# Designing a nanobody against anti-sigma F factor

The target is anti-sigma F factor from Protochlamydia: MHKKTFSASLASLHGMLEFIQAYGQKKSIDTFVLNKIILAAEEALVNIIHYGYPEKNGTIEITCEEPGRKPGIRILIKDQGIPFNPVEKAPSGKDYNPEELKVGGYGIYIFVGIMDRVEYRRRDEGNILSLIKYL

The starting nanobody, numbered sequentially rather than by an antibody scheme: QVQLVESGGGLVQAGGSLRLSCAASGFDSDVWRMEWYRQAPGKEREGVALIGHSGHGTRYADSVKGRFTISRDNAKNTVYLQMNSLKPEDTAVYYCNVILLSDDEPPEGYWGQGTQVTVSA

This is the structural model for those sequences.
């Protein structure tokens, strides 16, 4: 099973990231690459928890899968929070260079520069964020 | 008030090792991200390594990959930098930077005073 549901809370964050990490390890993703994917997922999840659930109430469903015919990982993050598109809040993605560590960085928007595709949809009273990294 | 205390710097010969520590205190928020930066004389401050809230996600500068390891102890709000195979080029003041979760704005880093690392040939 590559799908799991968690409370939408920082207390559950460690479990969410371990779930993604376990999938990446089973897929034999290089450790340095996987650690960057985990950093991107963490940033997205903290965003969703912090801004998407002002009432501190709800769940997040995480699905890890192959991104169709190309080798890689797709991370689908579904929540039932208020409308919140973290991609719109990010600085322009081309301002972030994932190979450089800069003073001040981009704060909570690192995931836009690490992942190859980041997509957001609002469907069925919930949010769906898709993070794709090709290998 | 947020306080960051770096320790573990010093003088070491090339090929040697040092372990830096940075303990963070004086806040009610969760620590989101902890980072190490360095500044050599006459150069701009540059990022060395960073580690996410959980301790799972990490990034390293290309110049230190494979030699330096970042880790954190969330119970102590402390970040570590294990520096192995040190080179004279690693000589710098090393700064800890801690990013806290904020209610109202993009998070900003809080900086320590720095700890000197000197690597002799």
């Amino acid at each position: 099973m590559h799908k799991k549901t968690f409370s939408a809370s920082l207390a559950s964050l460690h479990g969410m990231l371990e779930f993604i990490q376990a999938y990446g390890q089973k897929k034999s993703i290089d450790t340095f690459v996987l650690n960057k994917i985990i950093l991107a997922a963490e940033e997205a999840l903290v965003n969703i928890i912090h801004y998407g659930y002002p009432e501190k109430n709800g769940t997040i469903e995480i699905t890890c899968e192959e991104p169709g015919r190309k080798p890689g990982i797709r991370i689908l993050i579904k929540d039932q929070g208020i409308p919140f598109n973290p991609v719109e809040k990010a600085p322009s993605g081309k301002d972030y260079n994932p190979e450089e560590l800069k003073v001040g960085g981009y704060g909570i928007y690192i995931f836009v520069g690490i992942m190859d595709r980041v997509e957001y949809r609002r469907r069925d009273e919930g949010n769906i964020l898709s993070l794709i990294k090709y290998l | 008030q947020v306080q960051l205390v770096e320790s573990g710097g010093g003088l070491v010969q090339a090929g040697g090792s040092l372990r830096l520590s940075c303990a963070a205190s004086g806040f009610d928020s969760d620590v989101w991200r902890m980072e190490w930066y360095r500044q050599a004389p006459g150069k701009e401050r540059e990022g060395v390594a960073l580690i996410g809230h959980s301790g799972h996600g990490t990034r390293y500068a290309d110049s230190v990959k494979g030699r330096f390891t970042i880790s954190r102890d969330n119970a102590k709000n402390t970040v570590y930098l294990q520096m192995n195979s040190l080179k004279p080029e690693d000589t710098a003041v090393y700064y800890c930077n801690v990013i806290l979760l904020s209610d109202d704005e993009p998070p900003e880093g809080y900086w320590g005073q720095g700890t000197q690392v000197t690597v002799s040939a």

All structures and binding effects described here come from computation, not from experiment.

## p.Ser102Tyr/p.Asp103Leu

What happens when two small polar residues in the binder's CDR3 become greasier? The pair is expected to enhance affinity greatly and is carried forward as the parent sequence. The binder shifts, and Tyr102 trades serine's backbone hydrogen bond to target His50 for packing against His50 and Val46. Where aspartate only grazed His50, Leu103 nestles among target Asn47, Phe84, Pro86, Lys89 and Ile108, its backbone bonding to Asn47. Covering this largely nonpolar patch probably helps, though neither replacement can claim the credit alone.

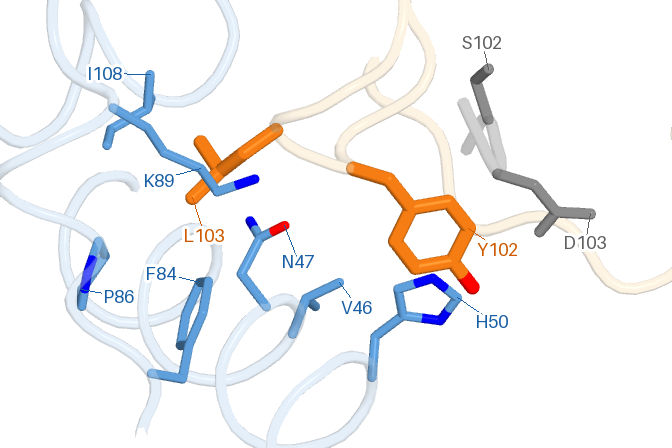
p.Ser102Tyr/p.Asp103Leu near target Val46, His50, Phe84 and Ile108, with the old binder overlaid on the new pose; old side chains are gray, new ones orange and target residues blue. In every panel, a dashed line is a polar contact in that particular model; the description keeps to bonds found in a majority of the models.

## p.Gly47Asn/p.Tyr102His

How do a framework asparagine and a smaller CDR3 ring fare together? Computed binding goes down sharply. Gly47 brushed target Leu101, whereas Asn47 finds no lasting partner. Binder His102 only skims target His50, giving up tyrosine's packing. The pose moves, and binder Tyr37 loses its hydrogen bond to the backbone of target Lys102. Either replacement could be responsible.

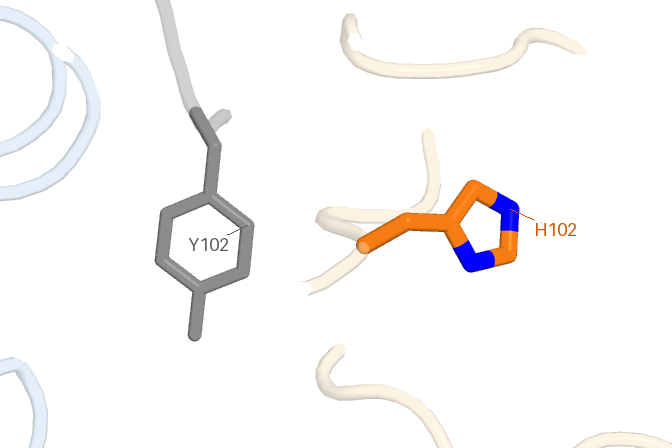
p.Tyr102His, with the old binder overlaid on the new pose and no target residue near enough to draw.

## p.Asp104Met

Does CDR3 position 104 need its charge? The replacement is predicted to be harmless but no improvement, so the parent sequence stays. Methionine keeps the backbone hydrogen bond and packing with target Tyr51, loses the side-chain hydrogen bond, and reaches target Phe84 and Lys89. Losses elsewhere, including the binder's Tyr37 bond to target Lys102, may offset the added packing.

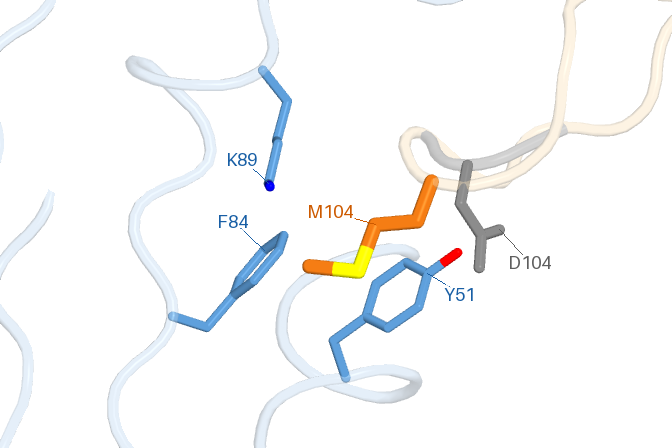
p.Asp104Met beside target Tyr51, Phe84 and Lys89.

## p.Gly52Asn/p.Leu103His

What if polar side chains enter CDR2 and CDR3 at once? This design is a far poorer predicted binder. In the parent sequence, Gly52 lies lightly against target Leu39 and Glu42, while Leu103 occupies the patch around target Phe84 and Ile108. The new design has no reliable pose, so its contacts cannot tell us which replacement is at fault.

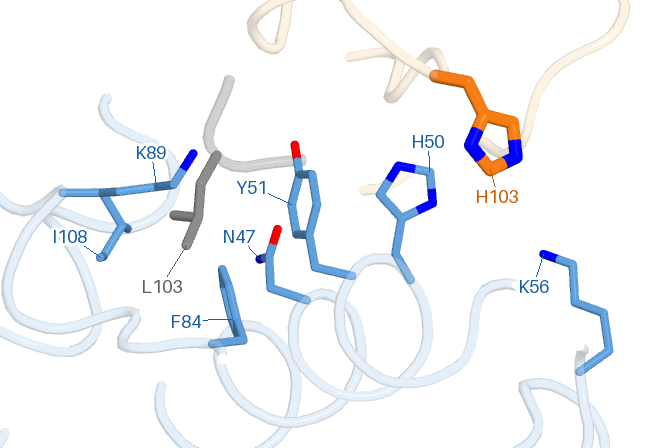
p.Leu103His overlaid on the parent pose, near target Asn47, Tyr51, Phe84 and Ile108.

## p.Ser54Tyr

Would a large aromatic residue serve CDR2 better than serine? It is expected to reduce affinity. Ser54 bonded to target Glu42 through both backbone and side chain. Tyrosine keeps the backbone bond, lies against target His14, Leu17, Glu18 and Ile38, and hydrogen-bonds to Gln21. However, the binder shifts and its Tyr37 lets go of target Lys102. The new contacts apparently cannot repay that loss and the missing serine bond.

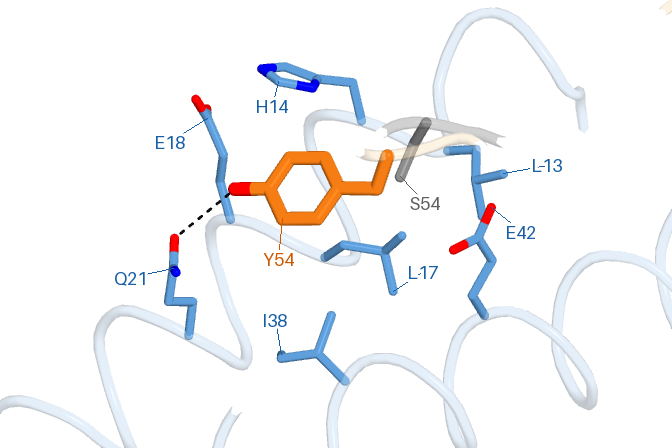
p.Ser54Tyr among target His14, Leu17, Glu18, Gln21, Ile38 and Glu42.

## p.Gly52Val/p.Leu103Arg

How does the complex respond to valine in CDR2 and arginine in CDR3? The pair is predicted to destabilize it severely, and no dependable pose emerges. Valine may crowd target Leu39 and Glu42, which glycine just reached, while arginine would bring charge to leucine's mostly nonpolar site. Both explanations are inferences from the parent structure.

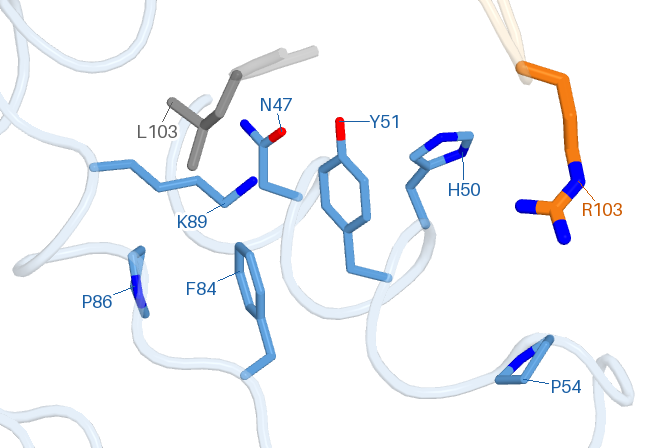
p.Leu103Arg overlaid on the parent pose, near target Asn47, Tyr51, Phe84 and Lys89.

## p.Leu50Val

What does shortening a hydrophobic CDR2 residue do? It is predicted to be helpful, and this design becomes the parent sequence. Valine rests against target Leu39 and Leu101, just as leucine did. The difference appears nearby, where binder Thr58 gains a backbone-to-backbone hydrogen bond with target Lys36. The smaller side chain may let this stretch of the binder settle closer.

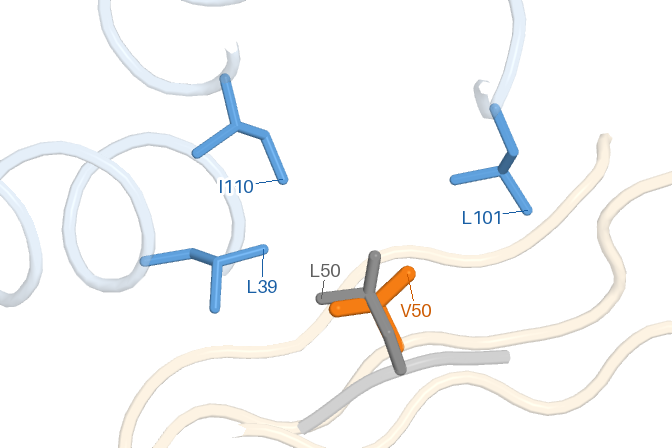
p.Leu50Val beside target Leu39, Leu101 and Ile110.

## p.Val31Met/p.Gly47Tyr

Is there use for more bulk in CDR1 and the framework? Computed binding falls steeply. Val31 touched target Leu10 and Val46, and Gly47 grazed target Leu101, but neither larger residue holds a consistent contact. Binder His56 also loses its hold on target His14, Leu17 and Glu18. Both designs that replace Gly47 fare badly, though each carries a second replacement.

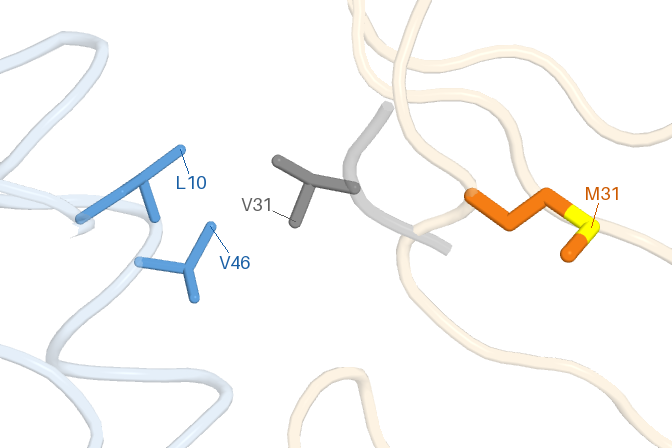
p.Val31Met near target Leu10 and Val46.

## p.Leu100Pro/p.Asp104Tyr

What comes of adding a proline and another tyrosine to CDR3? Together they are predicted to stabilize the complex, and both join the parent sequence. Leu100 had no regular partner, and proline just reaches target Ile108. Tyr104 retains the backbone bond and packing with target Tyr51, gives up aspartate's side-chain bond, and meets target Phe84, which binder Leu103 releases. Proline may stiffen the loop and tyrosine may suit its aromatic neighbours, but their contributions cannot be separated.

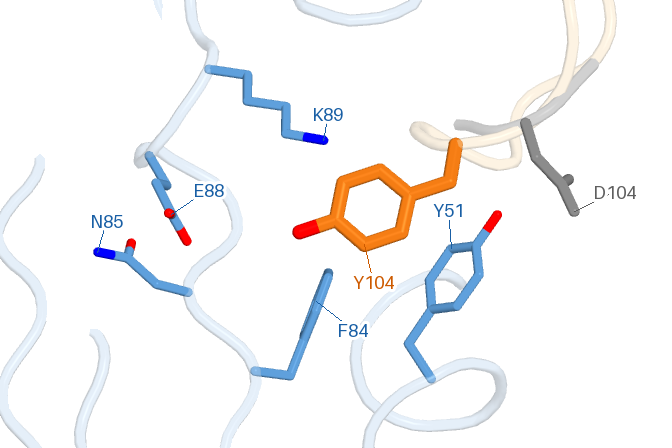
p.Asp104Tyr beside target Tyr51, Phe84 and Lys89.

## p.Gly52Asn

How does asparagine at CDR2 position 52 behave on its own? It is predicted to be very harmful. Where glycine made only glancing contact, it presses against target Leu39 and Glu42, hydrogen-bonding to Glu42 and the backbone of Leu39. Binder Arg33 loses its packing against target Ile110. These contacts do not explain so large a drop; perhaps the site is cramped, or the loop needs a backbone shape that glycine adopts most easily.

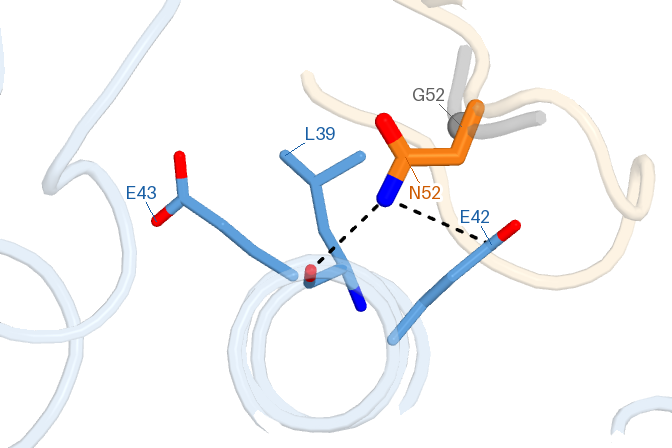
p.Gly52Asn against target Leu39, Glu42 and Glu43.

## p.Tyr102Gln

Can glutamine stand in for this CDR3 tyrosine? The design is a poorer predicted binder. Tyrosine spanned target Val46, His50 and Tyr51, whereas glutamine only brushes Tyr51. Binder Leu101 and Leu103 both lose their backbone hydrogen bonds to target Asn47, suggesting that the ring also holds its neighbours in place.

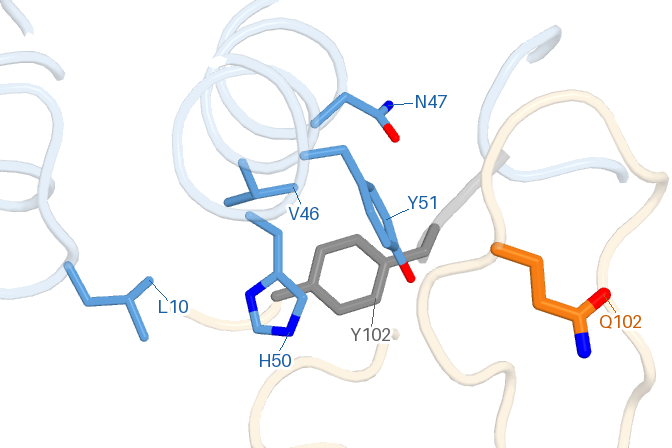
p.Tyr102Gln near target Val46, Asn47, His50 and Tyr51.

## p.Tyr102Thr/p.Tyr104Thr

What if threonines take the place of both CDR3 tyrosines? Affinity is expected to drop substantially. Thr102 keeps only target His50 from tyrosine's partners. Thr104 scarcely reaches target Tyr51 and loses Phe84. Binder Leu103 picks up a backbone bond to target Tyr51, but the loop's bonds to target Asn47 disappear again. Short side chains probably cannot cover this surface.

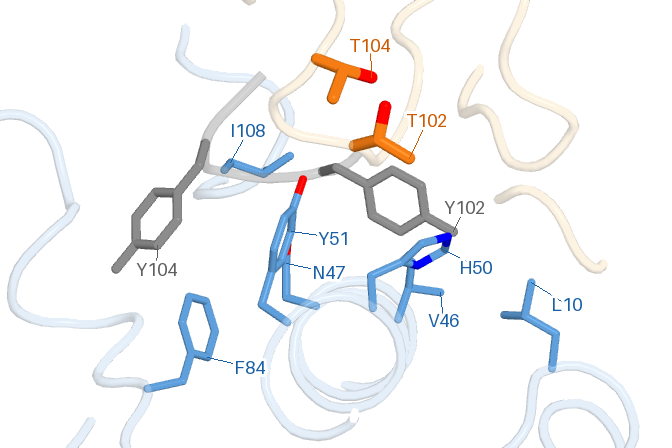
p.Tyr102Thr/p.Tyr104Thr near target Val46, Asn47, His50, Tyr51 and Phe84.

## p.Leu101Asn/p.Leu103Met

Will asparagine and methionine do the work of these CDR3 leucines? Computed binding goes down. Binder Leu101 lay against target Val46, Leu103 reached target Pro86, Ile108, Tyr109 and Phe111, and both bonded to target Asn47 through their backbones. Now Asn101 merely grazes target Tyr51, and Met103 leans on that same residue. The loop seems to leave its hydrophobic seat, though either replacement could be the cause.

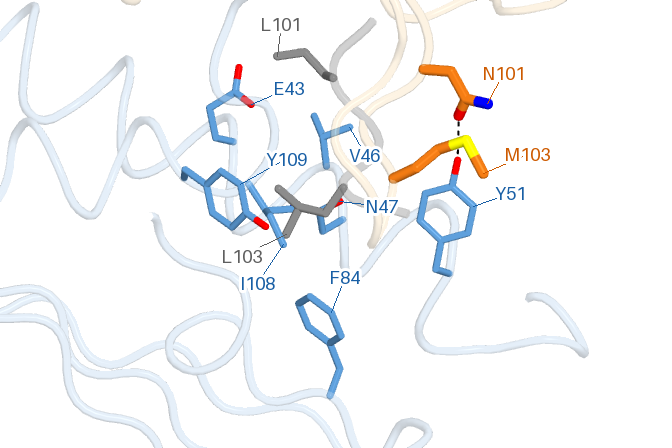
p.Leu101Asn/p.Leu103Met near target Val46, Asn47, Tyr51 and Ile108.

## p.Gly52Leu/p.Tyr102Arg

What follows from leucine in CDR2 and arginine in CDR3? The pair is predicted to destabilize the complex greatly, leaving no trustworthy pose to inspect. Leucine adds bulk where glycine sat beside target Leu39 and Glu42, and arginine removes the ring that covered target Val46, His50 and Tyr51. Earlier single replacements suggest that both positions are sensitive.

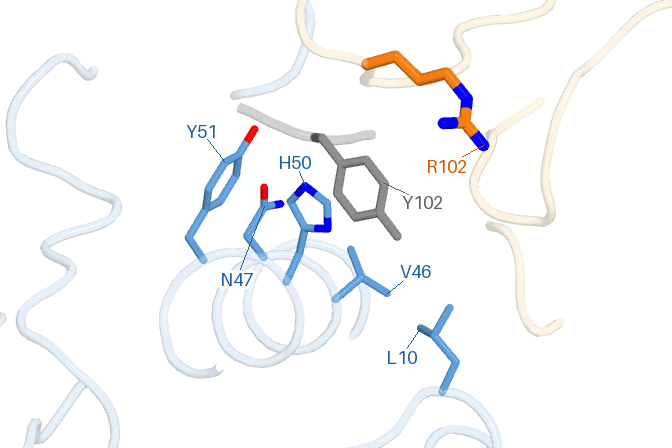
p.Tyr102Arg overlaid on the parent pose, near target Val46, His50 and Tyr51.

## p.His53Leu/p.Leu103Asp

How does a CDR2 leucine combine with the original aspartate at CDR3 position 103? The combination is expected to reduce affinity. Leu53 preserves histidine's backbone bond to target Glu42. Asp103 abandons leucine's hydrophobic patch and only skims target His50 and Tyr51, while binder Tyr104 loses its hold on Tyr51. The cost of burying a charge makes aspartate the likelier cause, although it is not tested alone.

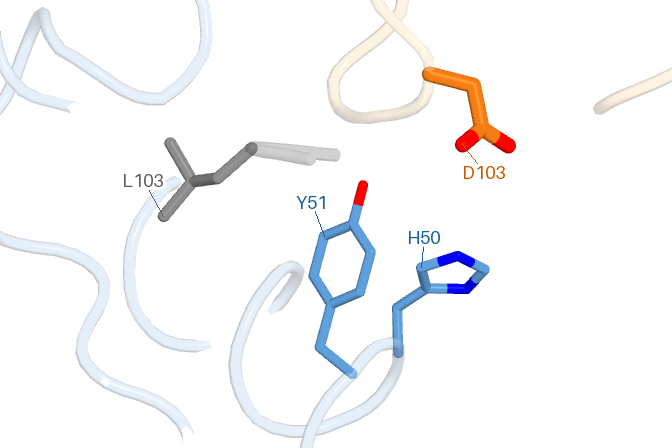
p.Leu103Asp near target His50 and Tyr51, with the old binder overlaid on the new pose.

## p.Gly52Ser/p.Ser54Phe

What about a small hydroxyl at CDR2 position 52 and a ring at 54? This pair is predicted to be harmful. Ser52 turns glycine's light touch on target Glu42 into packing and a hydrogen bond. Phe54 meets target Leu13 and Glu42 and keeps the backbone bond to Glu42, but lacks serine's side-chain bond. The contacts leave the drop largely unexplained, though it echoes earlier enlargements at both positions.

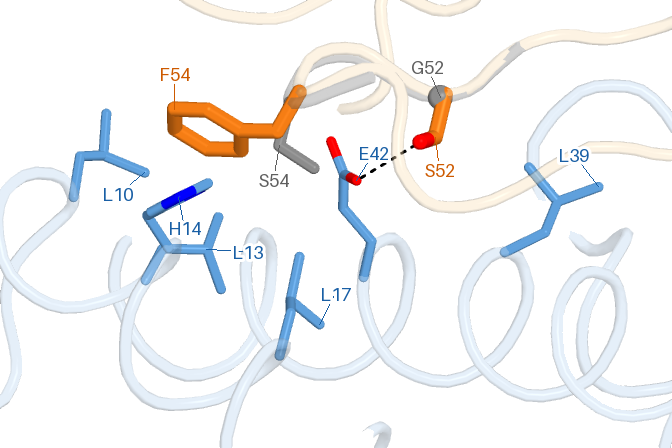
p.Gly52Ser/p.Ser54Phe near target Leu13, Leu39 and Glu42.

## What this target wants from a binder

The best design overall carries p.Leu50Val/p.Leu100Pro/p.Ser102Tyr/p.Asp103Leu/p.Asp104Tyr. It is a far better predicted binder than the starting nanobody, and its interface is modelled with confidence.

Its sequence is: QVQLVESGGGLVQAGGSLRLSCAASGFDSDVWRMEWYRQAPGKEREGVAVIGHSGHGTRYADSVKGRFTISRDNAKNTVYLQMNSLKPEDTAVYYCNVIPLYLYEPPEGYWGQGTQVTVSA

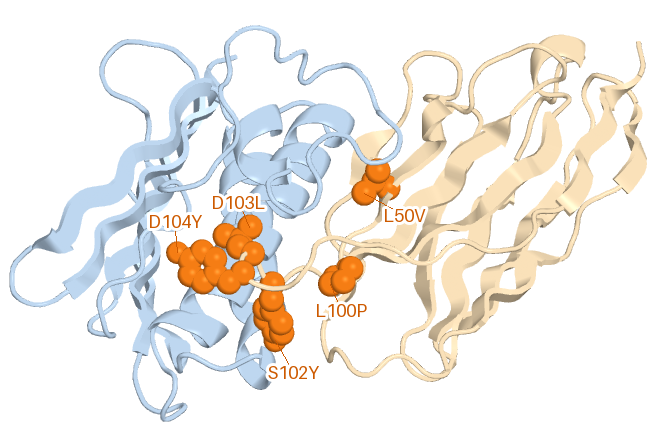
The final complex, with the target pale blue, the binder pale orange and side chains that differ from the start as orange spheres.

The predictions favor a hydrophobic and aromatic CDR3 following Pro100. Binder Leu101 and Tyr102 cover target Val46, with the ring extending to His50 and Tyr51. Leu103 sits among target Pro86, Ile108, Tyr109 and Phe111, and Tyr104 meets target Tyr51 and Phe84. The loop's backbone bonds to target Asn47 and Tyr51.

In CDR2, they favor compact residues: Val50 against target Leu39, glycine at 52, and Ser54 bonding to target Glu42. The unchanged binder residues Arg33, Tyr37 and Arg59 add hydrogen bonds to the target's backbone at Gly107, Lys102 and Pro98, respectively.

The predictions argue against enlarging binder Gly52, placing a ring at 54 or giving up Tyr102. With less certainty, because the replacements came in pairs, they also disfavor replacing Gly47 or putting polar or charged residues at 103. Extra local contacts alone do not make a better predicted binder against this target.